Scientist: The target is the XisI protein from Bacteroidota: MDSKVNTYRTLITELLTQYANAPAIFIGDDQVEEQLIIDAERDHYQILTIGWENGKRVYYPVFHLDIKNGKIWVQEDATDFDIVGELERRGVSKDDIVLAFHAPYKRPYTGYAVA
The starting design is a 72-residue minibinder: GKEIIKLAKRLLRGARRINPYDSELERLYQEFKEVRDIDPEELRRVLEELIRYIEENREDYPELVREIERFR

In silico complex, binder last:
Amino acid sequence: MDSKVNTYRTLITELLTQYANAPAIFIGDDQVEEQLIIDAERDHYQILTIGWENGKRVYYPVFHLDIKNGKIWVQEDATDFDIVGELERRGVSKDDIVLAFHAPYKRPYTGYAVA
Amino acid sequence: GKEIIKLAKRLLRGARRINPYDSELERLYQEFKEVRDIDPEELRRVLEELIRYIEENREDYPELVREIERFR
Repeated sequence: MDSKVNTYRTLITELLTQYANAPAIFIGDDQVEEQLIIDAERDHYQILTIGWENGKRVYYPVFHLDIKNGKIWVQEDATDFDIVGELERRGVSKDDIVLAFHAPYKRPYTGYAVA
Repeated sequence: GKEIIKLAKRLLRGARRINPYDSELERLYQEFKEVRDIDPEELRRVLEELIRYIEENREDYPELVREIERFR
């Protein structure tokens, strides 16, 4: 149990770090950045897009994953990097992935865990 | 399936970076989230609507229009 959750912490950190270091993240103004935010003590993992583009505030998460009750909860998945598919390729069972951006009543139809 | 999701995510991310509080983009993003991984026919309809919206506003999204043209 502990080693599974530690494996998930490592996987999520590696995948989000790999994404955050990719050189082709920005389109447009250099005043927008993506910030990697990791709280491994409470198992919250996020990449946030933040800045200003054409005089407009840019502020929203593009990835947000939690580890909760031994499972990976995908709260936000807003890039073309297939993080869910990559977790599966790395051996994470569909039963350990919750697509939390779906309302709970829709989750049984996804093929992933409901909770 | 995954090709369509990937394109929709790329278009939504690119458009939202340019116009982050556009109410139509927010509506399309919520519709995309409601149907992705669940209903492939509805997903295709949402993508088509997103493409149409970007093309109608091409002066804001020239790079995304070029990407759409390559997808066709």
Where do they meet?

Colleague: The binder's first helix sets Lys2, Lys9, Arg10 and Arg13 against an acidic surface, pairing them with target Asp82, Asp77, Asp80 and Glu34, respectively. Its second helix and the following loop reach target Glu76, Phe101, His102 and Lys106. All structures and binding effects here are computed predictions, not experimental findings.

Scientist: Call the best design at each point the parent sequence. Is predicted binding increased, decreased or unchanged by K9R+R13Q+N19R+R36H?

Colleague: Greatly decreased. In the parent, binder Lys9 and Arg36 form salt bridges with target Asp77, binder Arg13 pairs with target Glu34, and binder Asn19 hydrogen-bonds to target Lys56. Disturbing several charge pairs may be costly, but the variant has no reliable modelled position, and no edit can be singled out.

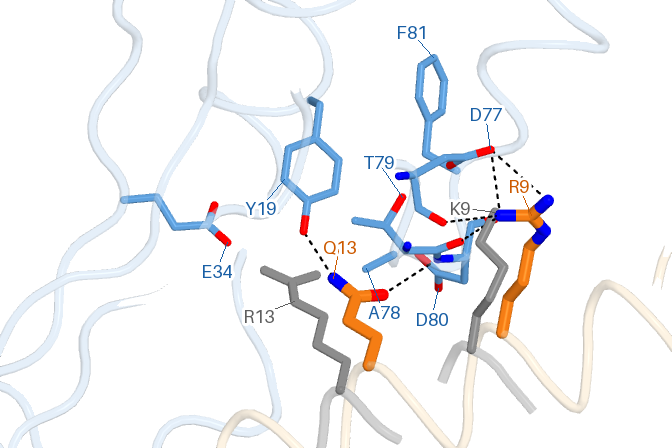
K9R and R13Q near target Glu34, Asp77 and Thr79, with old side chains gray, new ones orange and target residues blue. Throughout, dashed lines are the polar contacts of just the one model drawn; a bond that most other predictions lack is treated as absent in the text.

Scientist: How is R13H alone predicted to fare against the parent sequence?

Colleague: About equally, so it is not kept. The shorter histidine still rests against target Thr79 but gives up the salt bridge to target Glu34 and the hydrogen bond to target Tyr19. Those bonds appear dispensable.

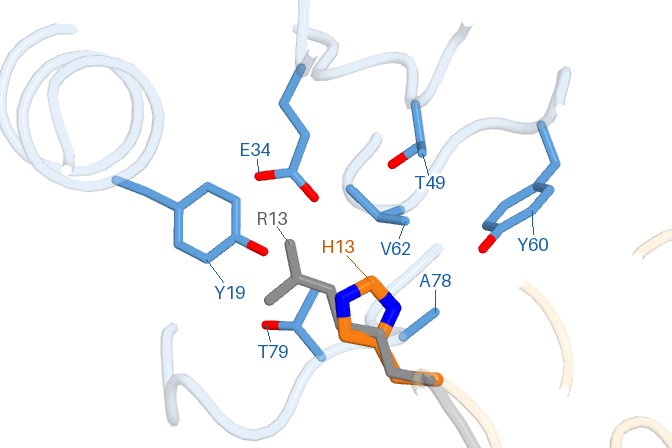
R13H beside target Tyr19, Glu34 and Thr79.

Scientist: Is the target expected to be bound less tightly after K6R+R16Y+Y29F+R36M?

Colleague: Yes, far less tightly. The variant cannot be placed with confidence. Binder Phe29 lacks the hydroxyl that bonded to target Glu76, and binder Met36 lacks the charge that paired with target Asp77, so either could contribute.

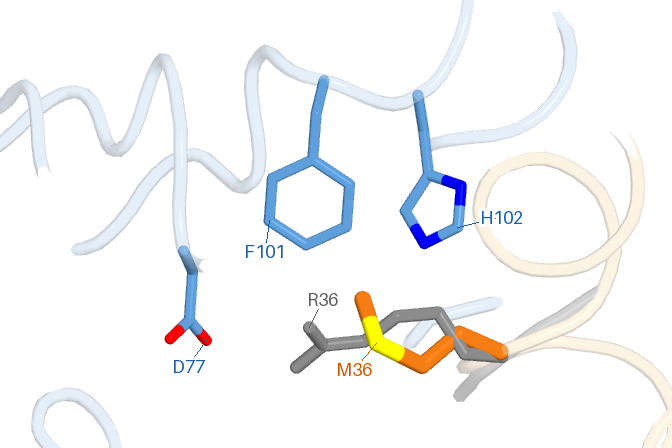
R36M overlaid on the parent's pose, near target Asp77, Phe101 and His102.

Scientist: Does the modelled R13H+R17I+Y61F+I68V variant bind less or more avidly than the parent sequence?

Colleague: Much more avidly, and all four edits carry forward. In the first helix, binder Arg17 lay against target Ile27 and Val32 and bonded to the Ile25 backbone. Isoleucine instead meets target Thr49, while the binder backbone at 16 and 17 hydrogen-bonds to target Tyr60. Binder His13 bonds to target Glu34, and binder positions 61 and 68 make no lasting target contact. Since R13H alone changes little, a closer fit around Ile17 is plausible, though that edit is never isolated.

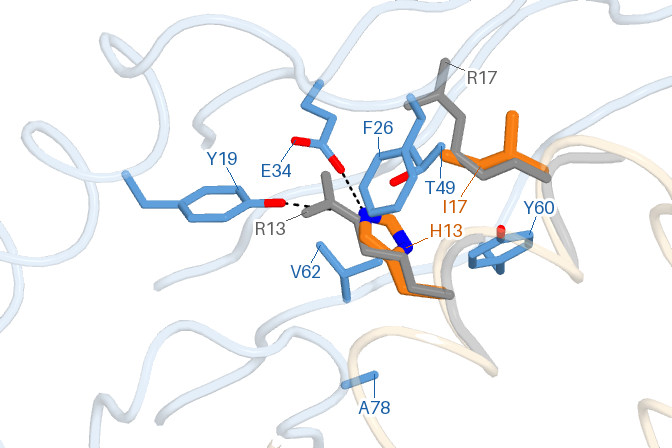
R17I and R13H near target Glu34, Thr49 and Tyr60.

Scientist: Does predicted binding survive D37Y intact?

Colleague: No, it weakens. In the loop after the binder's second helix, tyrosine adds contact with target Phe101 but loses aspartate's hydrogen bond to target His102. The salt bridge from binder Arg36 to target Asp77 also goes, suggesting that the ring unsettles its polar neighbours.

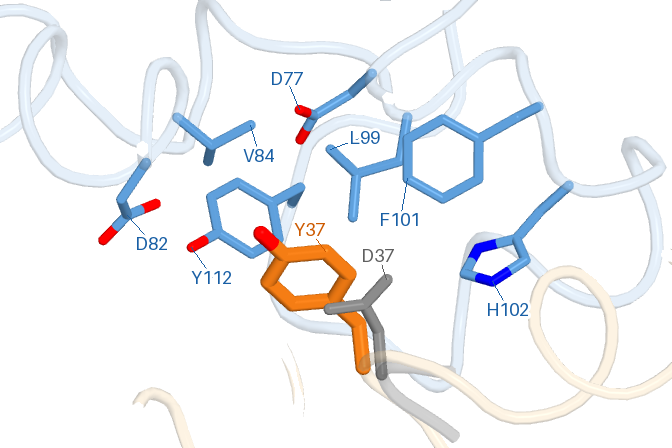
D37Y among target Leu99, Phe101 and His102.

Scientist: Classify the computed effect of K9P+R10Q+R16Y+I38Q on binding.

Colleague: Sharply decreased. No dependable complex emerges. The edits at binder positions 9 and 10 remove the charges facing target Asp77 and Asp80, and proline may distort the helix. Glutamine also makes binder position 38 polar where isoleucine supplied packing.

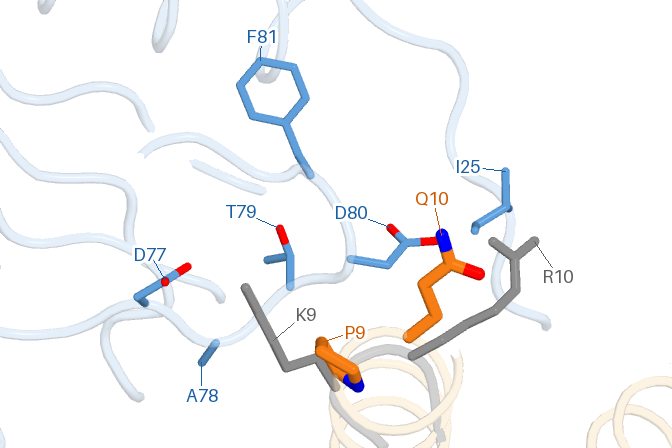
K9P and R10Q overlaid on the parent's pose, near target Asp77, Thr79 and Asp80.

Scientist: How does H13F+I17R+R36E+D37Y fare in the predictions?

Colleague: Far worse than the parent. Binder Glu36 puts a negative charge beside target Asp77, probably turning attraction into repulsion. Binder Phe13 loses the hydrogen bond to target Glu34, although binder Arg17 now pairs with that acid. D37Y is already unfavorable alone, so the cost may be shared.

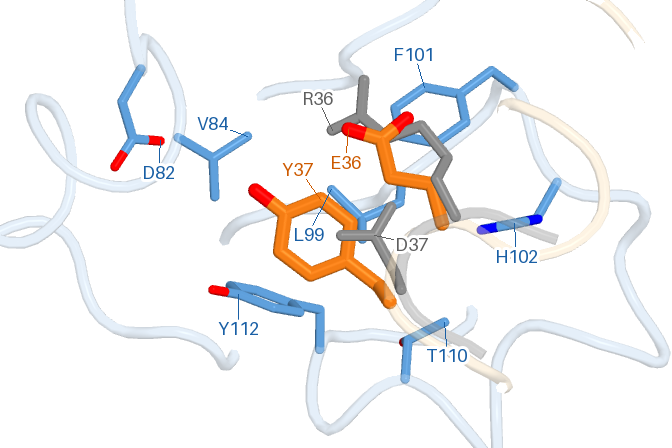
D37Y and R36E near target Leu99, Phe101, His102 and Tyr112.

Scientist: Should we expect looser binding after R10W+G14F+I17F+Y29I?

Colleague: Yes, it is predicted to be much looser. The binder's placement becomes uncertain. Three large rings may crowd its first helix, and the edits remove both the charge facing target Asp80 and the hydroxyl bonding to target Glu76.

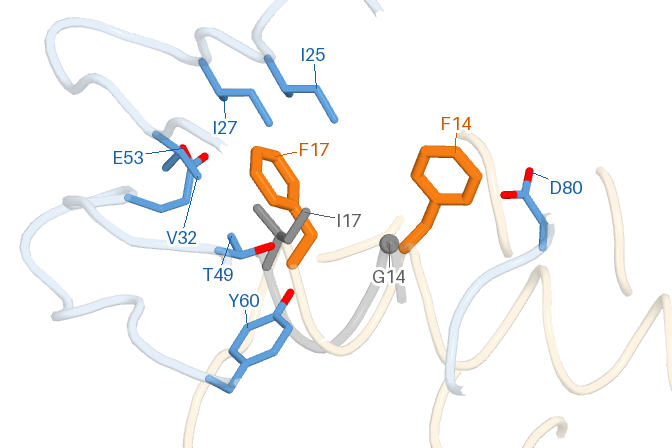
I17F and G14F near target Ile27, Thr49 and Tyr60.

Scientist: Is the I38L variant predicted to bind less or more avidly?

Colleague: About equally avidly, so the parent keeps Ile38. Leucine in this loop covers the same target residues, His102, Lys106 and Thr110, and also reaches Tyr109. The patch seems to accept either hydrophobic shape.

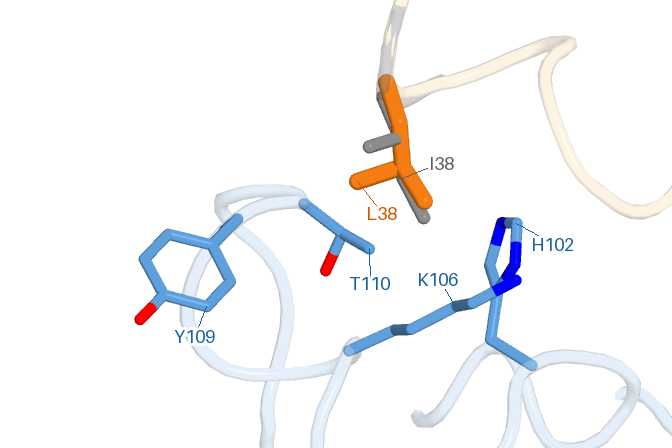
I38L against target His102, Lys106, Tyr109 and Thr110.

Scientist: Does modelled binding come through P20Q intact?

Colleague: No, it weakens greatly. Binder Pro20, in the loop after the first helix, nestles against target Lys56 and Val58. Glutamine instead meets target Tyr60 and bonds to the Tyr59 backbone, while binder Arg16, Asn19 and Tyr21 lose hydrogen bonds. Proline's rigidity may hold this loop in shape.

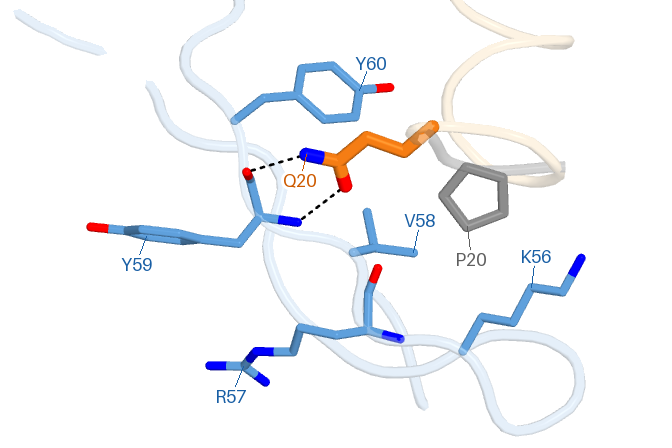
P20Q beside target Lys56, Val58, Tyr59 and Tyr60.

Scientist: Is predicted binding increased, decreased or unchanged with R36S?

Colleague: Decreased. Binder Arg36 engages both the charge and the backbone of target Asp77 and lies against target Phe101. Serine offers only a backbone hydrogen bond to target His102. Arginine's reach and charge probably both matter.

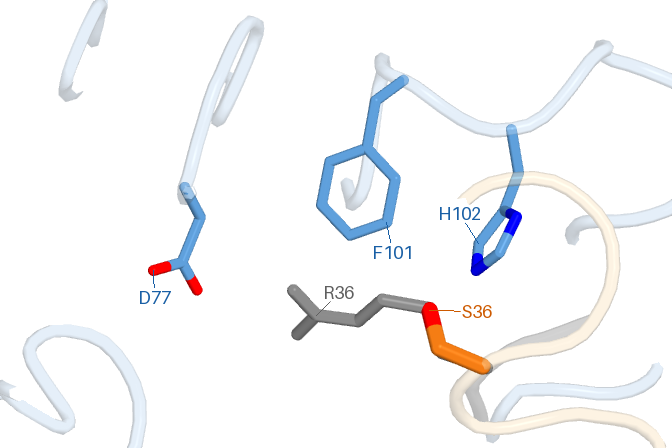
R36S near target Asp77, Phe101 and His102.

Scientist: How is R10E+G14P+I17L+Y21N expected to compare with the parent sequence?

Colleague: It fares far worse. Binder Glu10 cannot form the salt bridge with target Asp80, binder Leu17 only grazes target Thr49, and binder Asn21 loses the bond to the target's Tyr59 backbone. Proline may also bend the first helix.

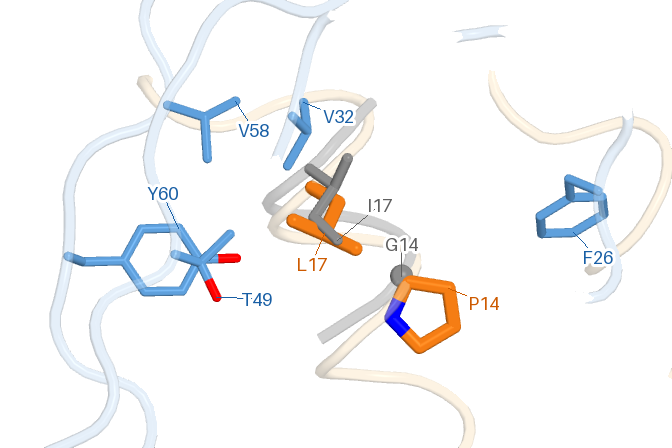
I17L and G14P near target Phe26, Thr49 and Tyr60.

Scientist: Will the target be held less tightly after R10W+R16Q+R36K+E63K?

Colleague: Yes, far less tightly, by prediction. There is no trustworthy bound structure to explain it. Tryptophan removes the charge paired with target Asp80, and lysine may not reproduce arginine's bonding to target Asp77, despite keeping its charge.

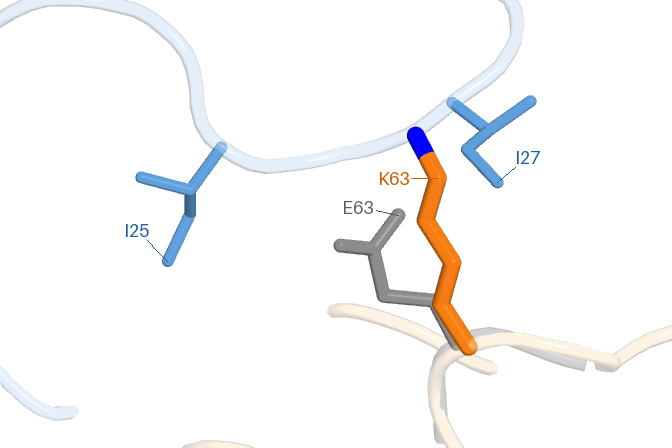
E63K overlaid on the parent's pose, near target Ile25 and Ile27.

Scientist: Does the R16M variant bind less or more avidly in the predictions?

Colleague: Less avidly. Methionine still leans on target Tyr60, but the binder's backbone hydrogen bond to it from position 16 disappears. Arginine may help position this end of the helix, although the contacts do not show how.

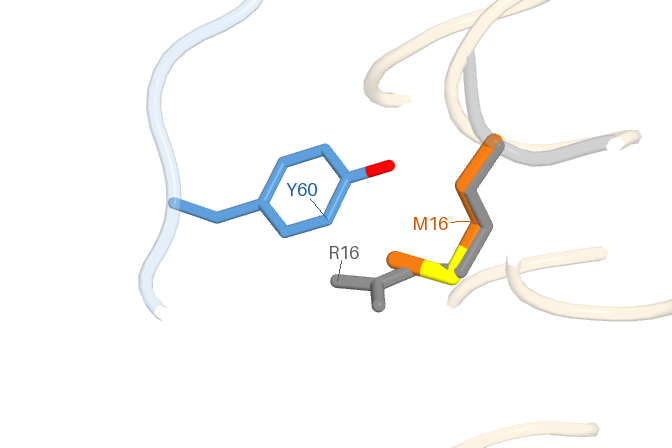
R16M beside target Tyr60.

Scientist: Is binding expected to survive E34I intact?

Colleague: No, it weakens. Binder position 34, in the second helix, only brushes target His102 and Lys106 with either side chain. Binder Ile38 loses contact with target Thr110, but the contacts offer no clear cause.

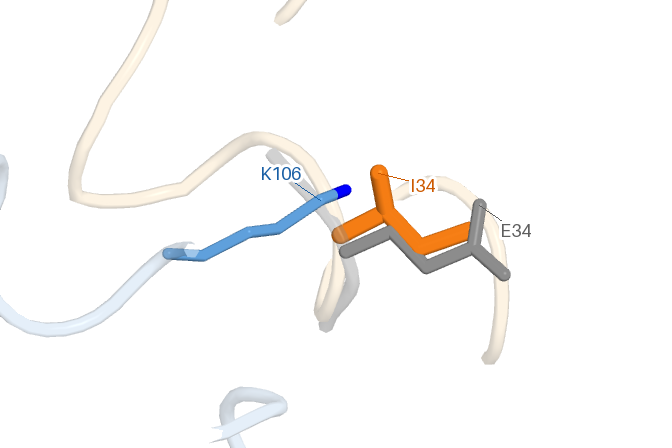
E34I beside target Lys106.

Scientist: Classify the predicted effect of H13R+I18V+N19F+I38K on binding.

Colleague: Greatly decreased. No convincing bound arrangement appears. Binder Phe19 cannot make asparagine's hydrogen bond to target Lys56, and binder Lys38 would bring a like charge toward target Lys106. Both are possible contributors.

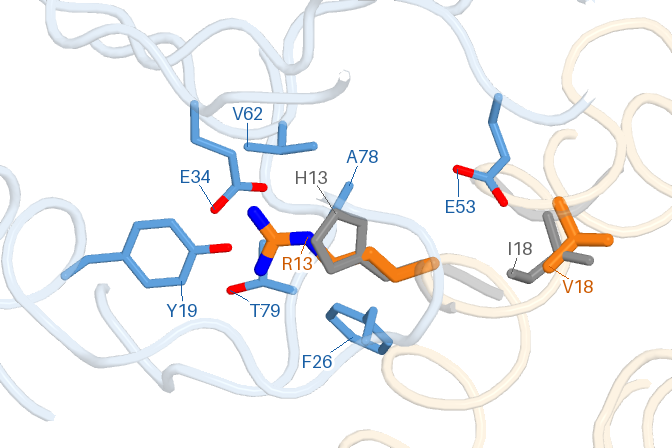
H13R and I18V overlaid on the parent's pose, near target Glu34, Glu53 and Thr79.

Scientist: Briefly, how is I18R predicted to fare against the parent sequence?

Colleague: It fares better and becomes the new parent. At the end of the first helix, binder Ile18 scarcely reached target Glu53 and Asn54. Arginine lies along that glutamate and forms a salt bridge, which likely explains the gain. Binder Pro20 and Tyr21 also gain contact with target Tyr60, though binder Ile17 loses its backbone bond there.

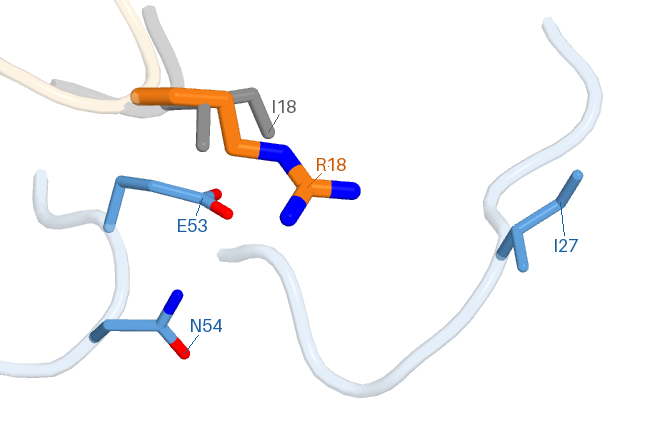
I18R near target Ile27, Glu53 and Asn54.

Scientist: Is modelled binding less tight after R16W+N19S+E26V+Y29L?

Colleague: Yes, much less tight. How this variant sits is unresolved. In the parent's second helix, Glu26 and Tyr29 hydrogen-bond to target Tyr60 and Glu76, respectively. Valine and leucine side chains cannot do that, and tryptophan might crowd target Tyr60.

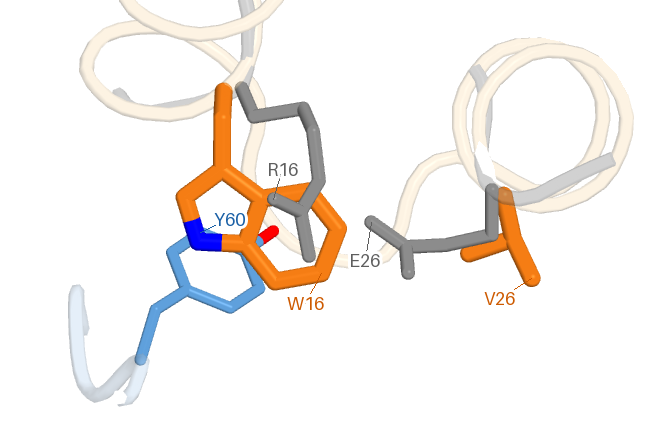
R16W and E26V overlaid on the parent's pose, beside target Tyr60.

Scientist: Does computed binding withstand N19F+Y21E+E34R+R36Y?

Colleague: No, it weakens severely. Without a reliable complex, the reasons are inferences: binder position 21 loses the ring beside target Tyr60, binder position 36 loses the charge for target Asp77, and binder Arg34 may repel target Lys106.

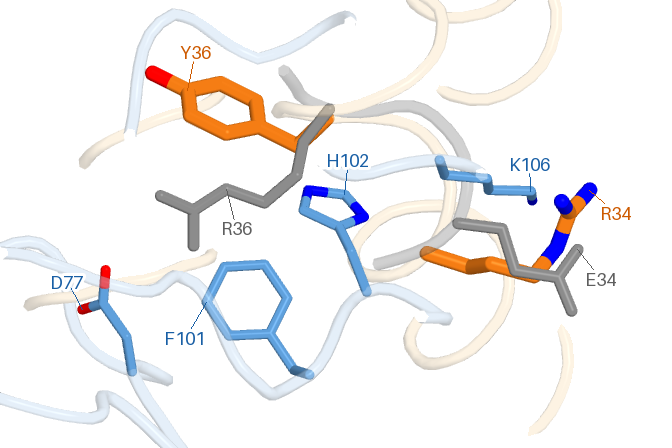
R36Y and E34R overlaid on the parent's pose, near target Asp77, Phe101 and Lys106.

Scientist: Which design comes out best overall?

Colleague: The one carrying R13H+R17I+I18R+Y61F+I68V, predicted to bind far better than the start, with a confidently modelled interface. Its sequence is: GKEIIKLAKRLLHGARIRNPYDSELERLYQEFKEVRDIDPEELRRVLEELIRYIEENREDFPELVREVERFR

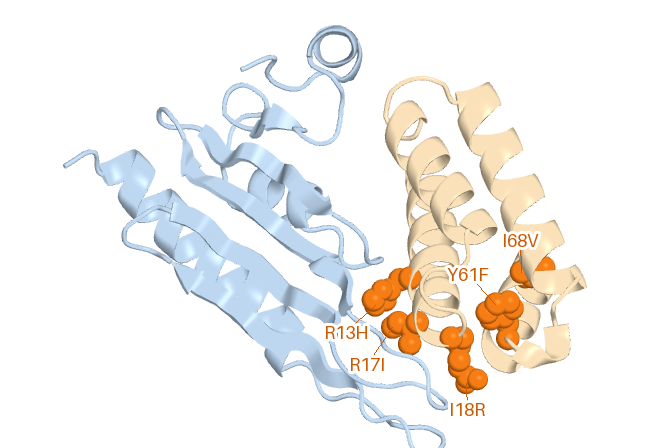
The whole final complex, with the target pale blue, the binder pale orange and side chains that differ from the start as orange spheres.

Scientist: What does this target want from a binder?

Colleague: The predictions favor long, positive side chains facing its acids: binder Lys9 and Arg36 at target Asp77, binder Arg10 at target Asp80, and binder Arg18 at target Glu53. Single edits support the arginines at 18 and 36, while positions 9 and 10 change only in combinations.

Around target Thr49, Val58 and Tyr60, they favor binder Arg16, a rigid Pro20 and probably a compact, hydrophobic Ile17. Elsewhere on the binder, they favor keeping Glu34, Asp37 and probably the Tyr29 hydroxyl. Position 13 accepts histidine or arginine in the starting design, and position 38 accepts isoleucine or leucine.

They disfavor shortening binder Arg36 to serine, replacing Pro20 with flexible glutamine, and trading the Asp37 hydrogen bond for a bulky ring. Variants that put prolines or large aromatics into the first helix also fare poorly in the predictions, though always alongside other edits.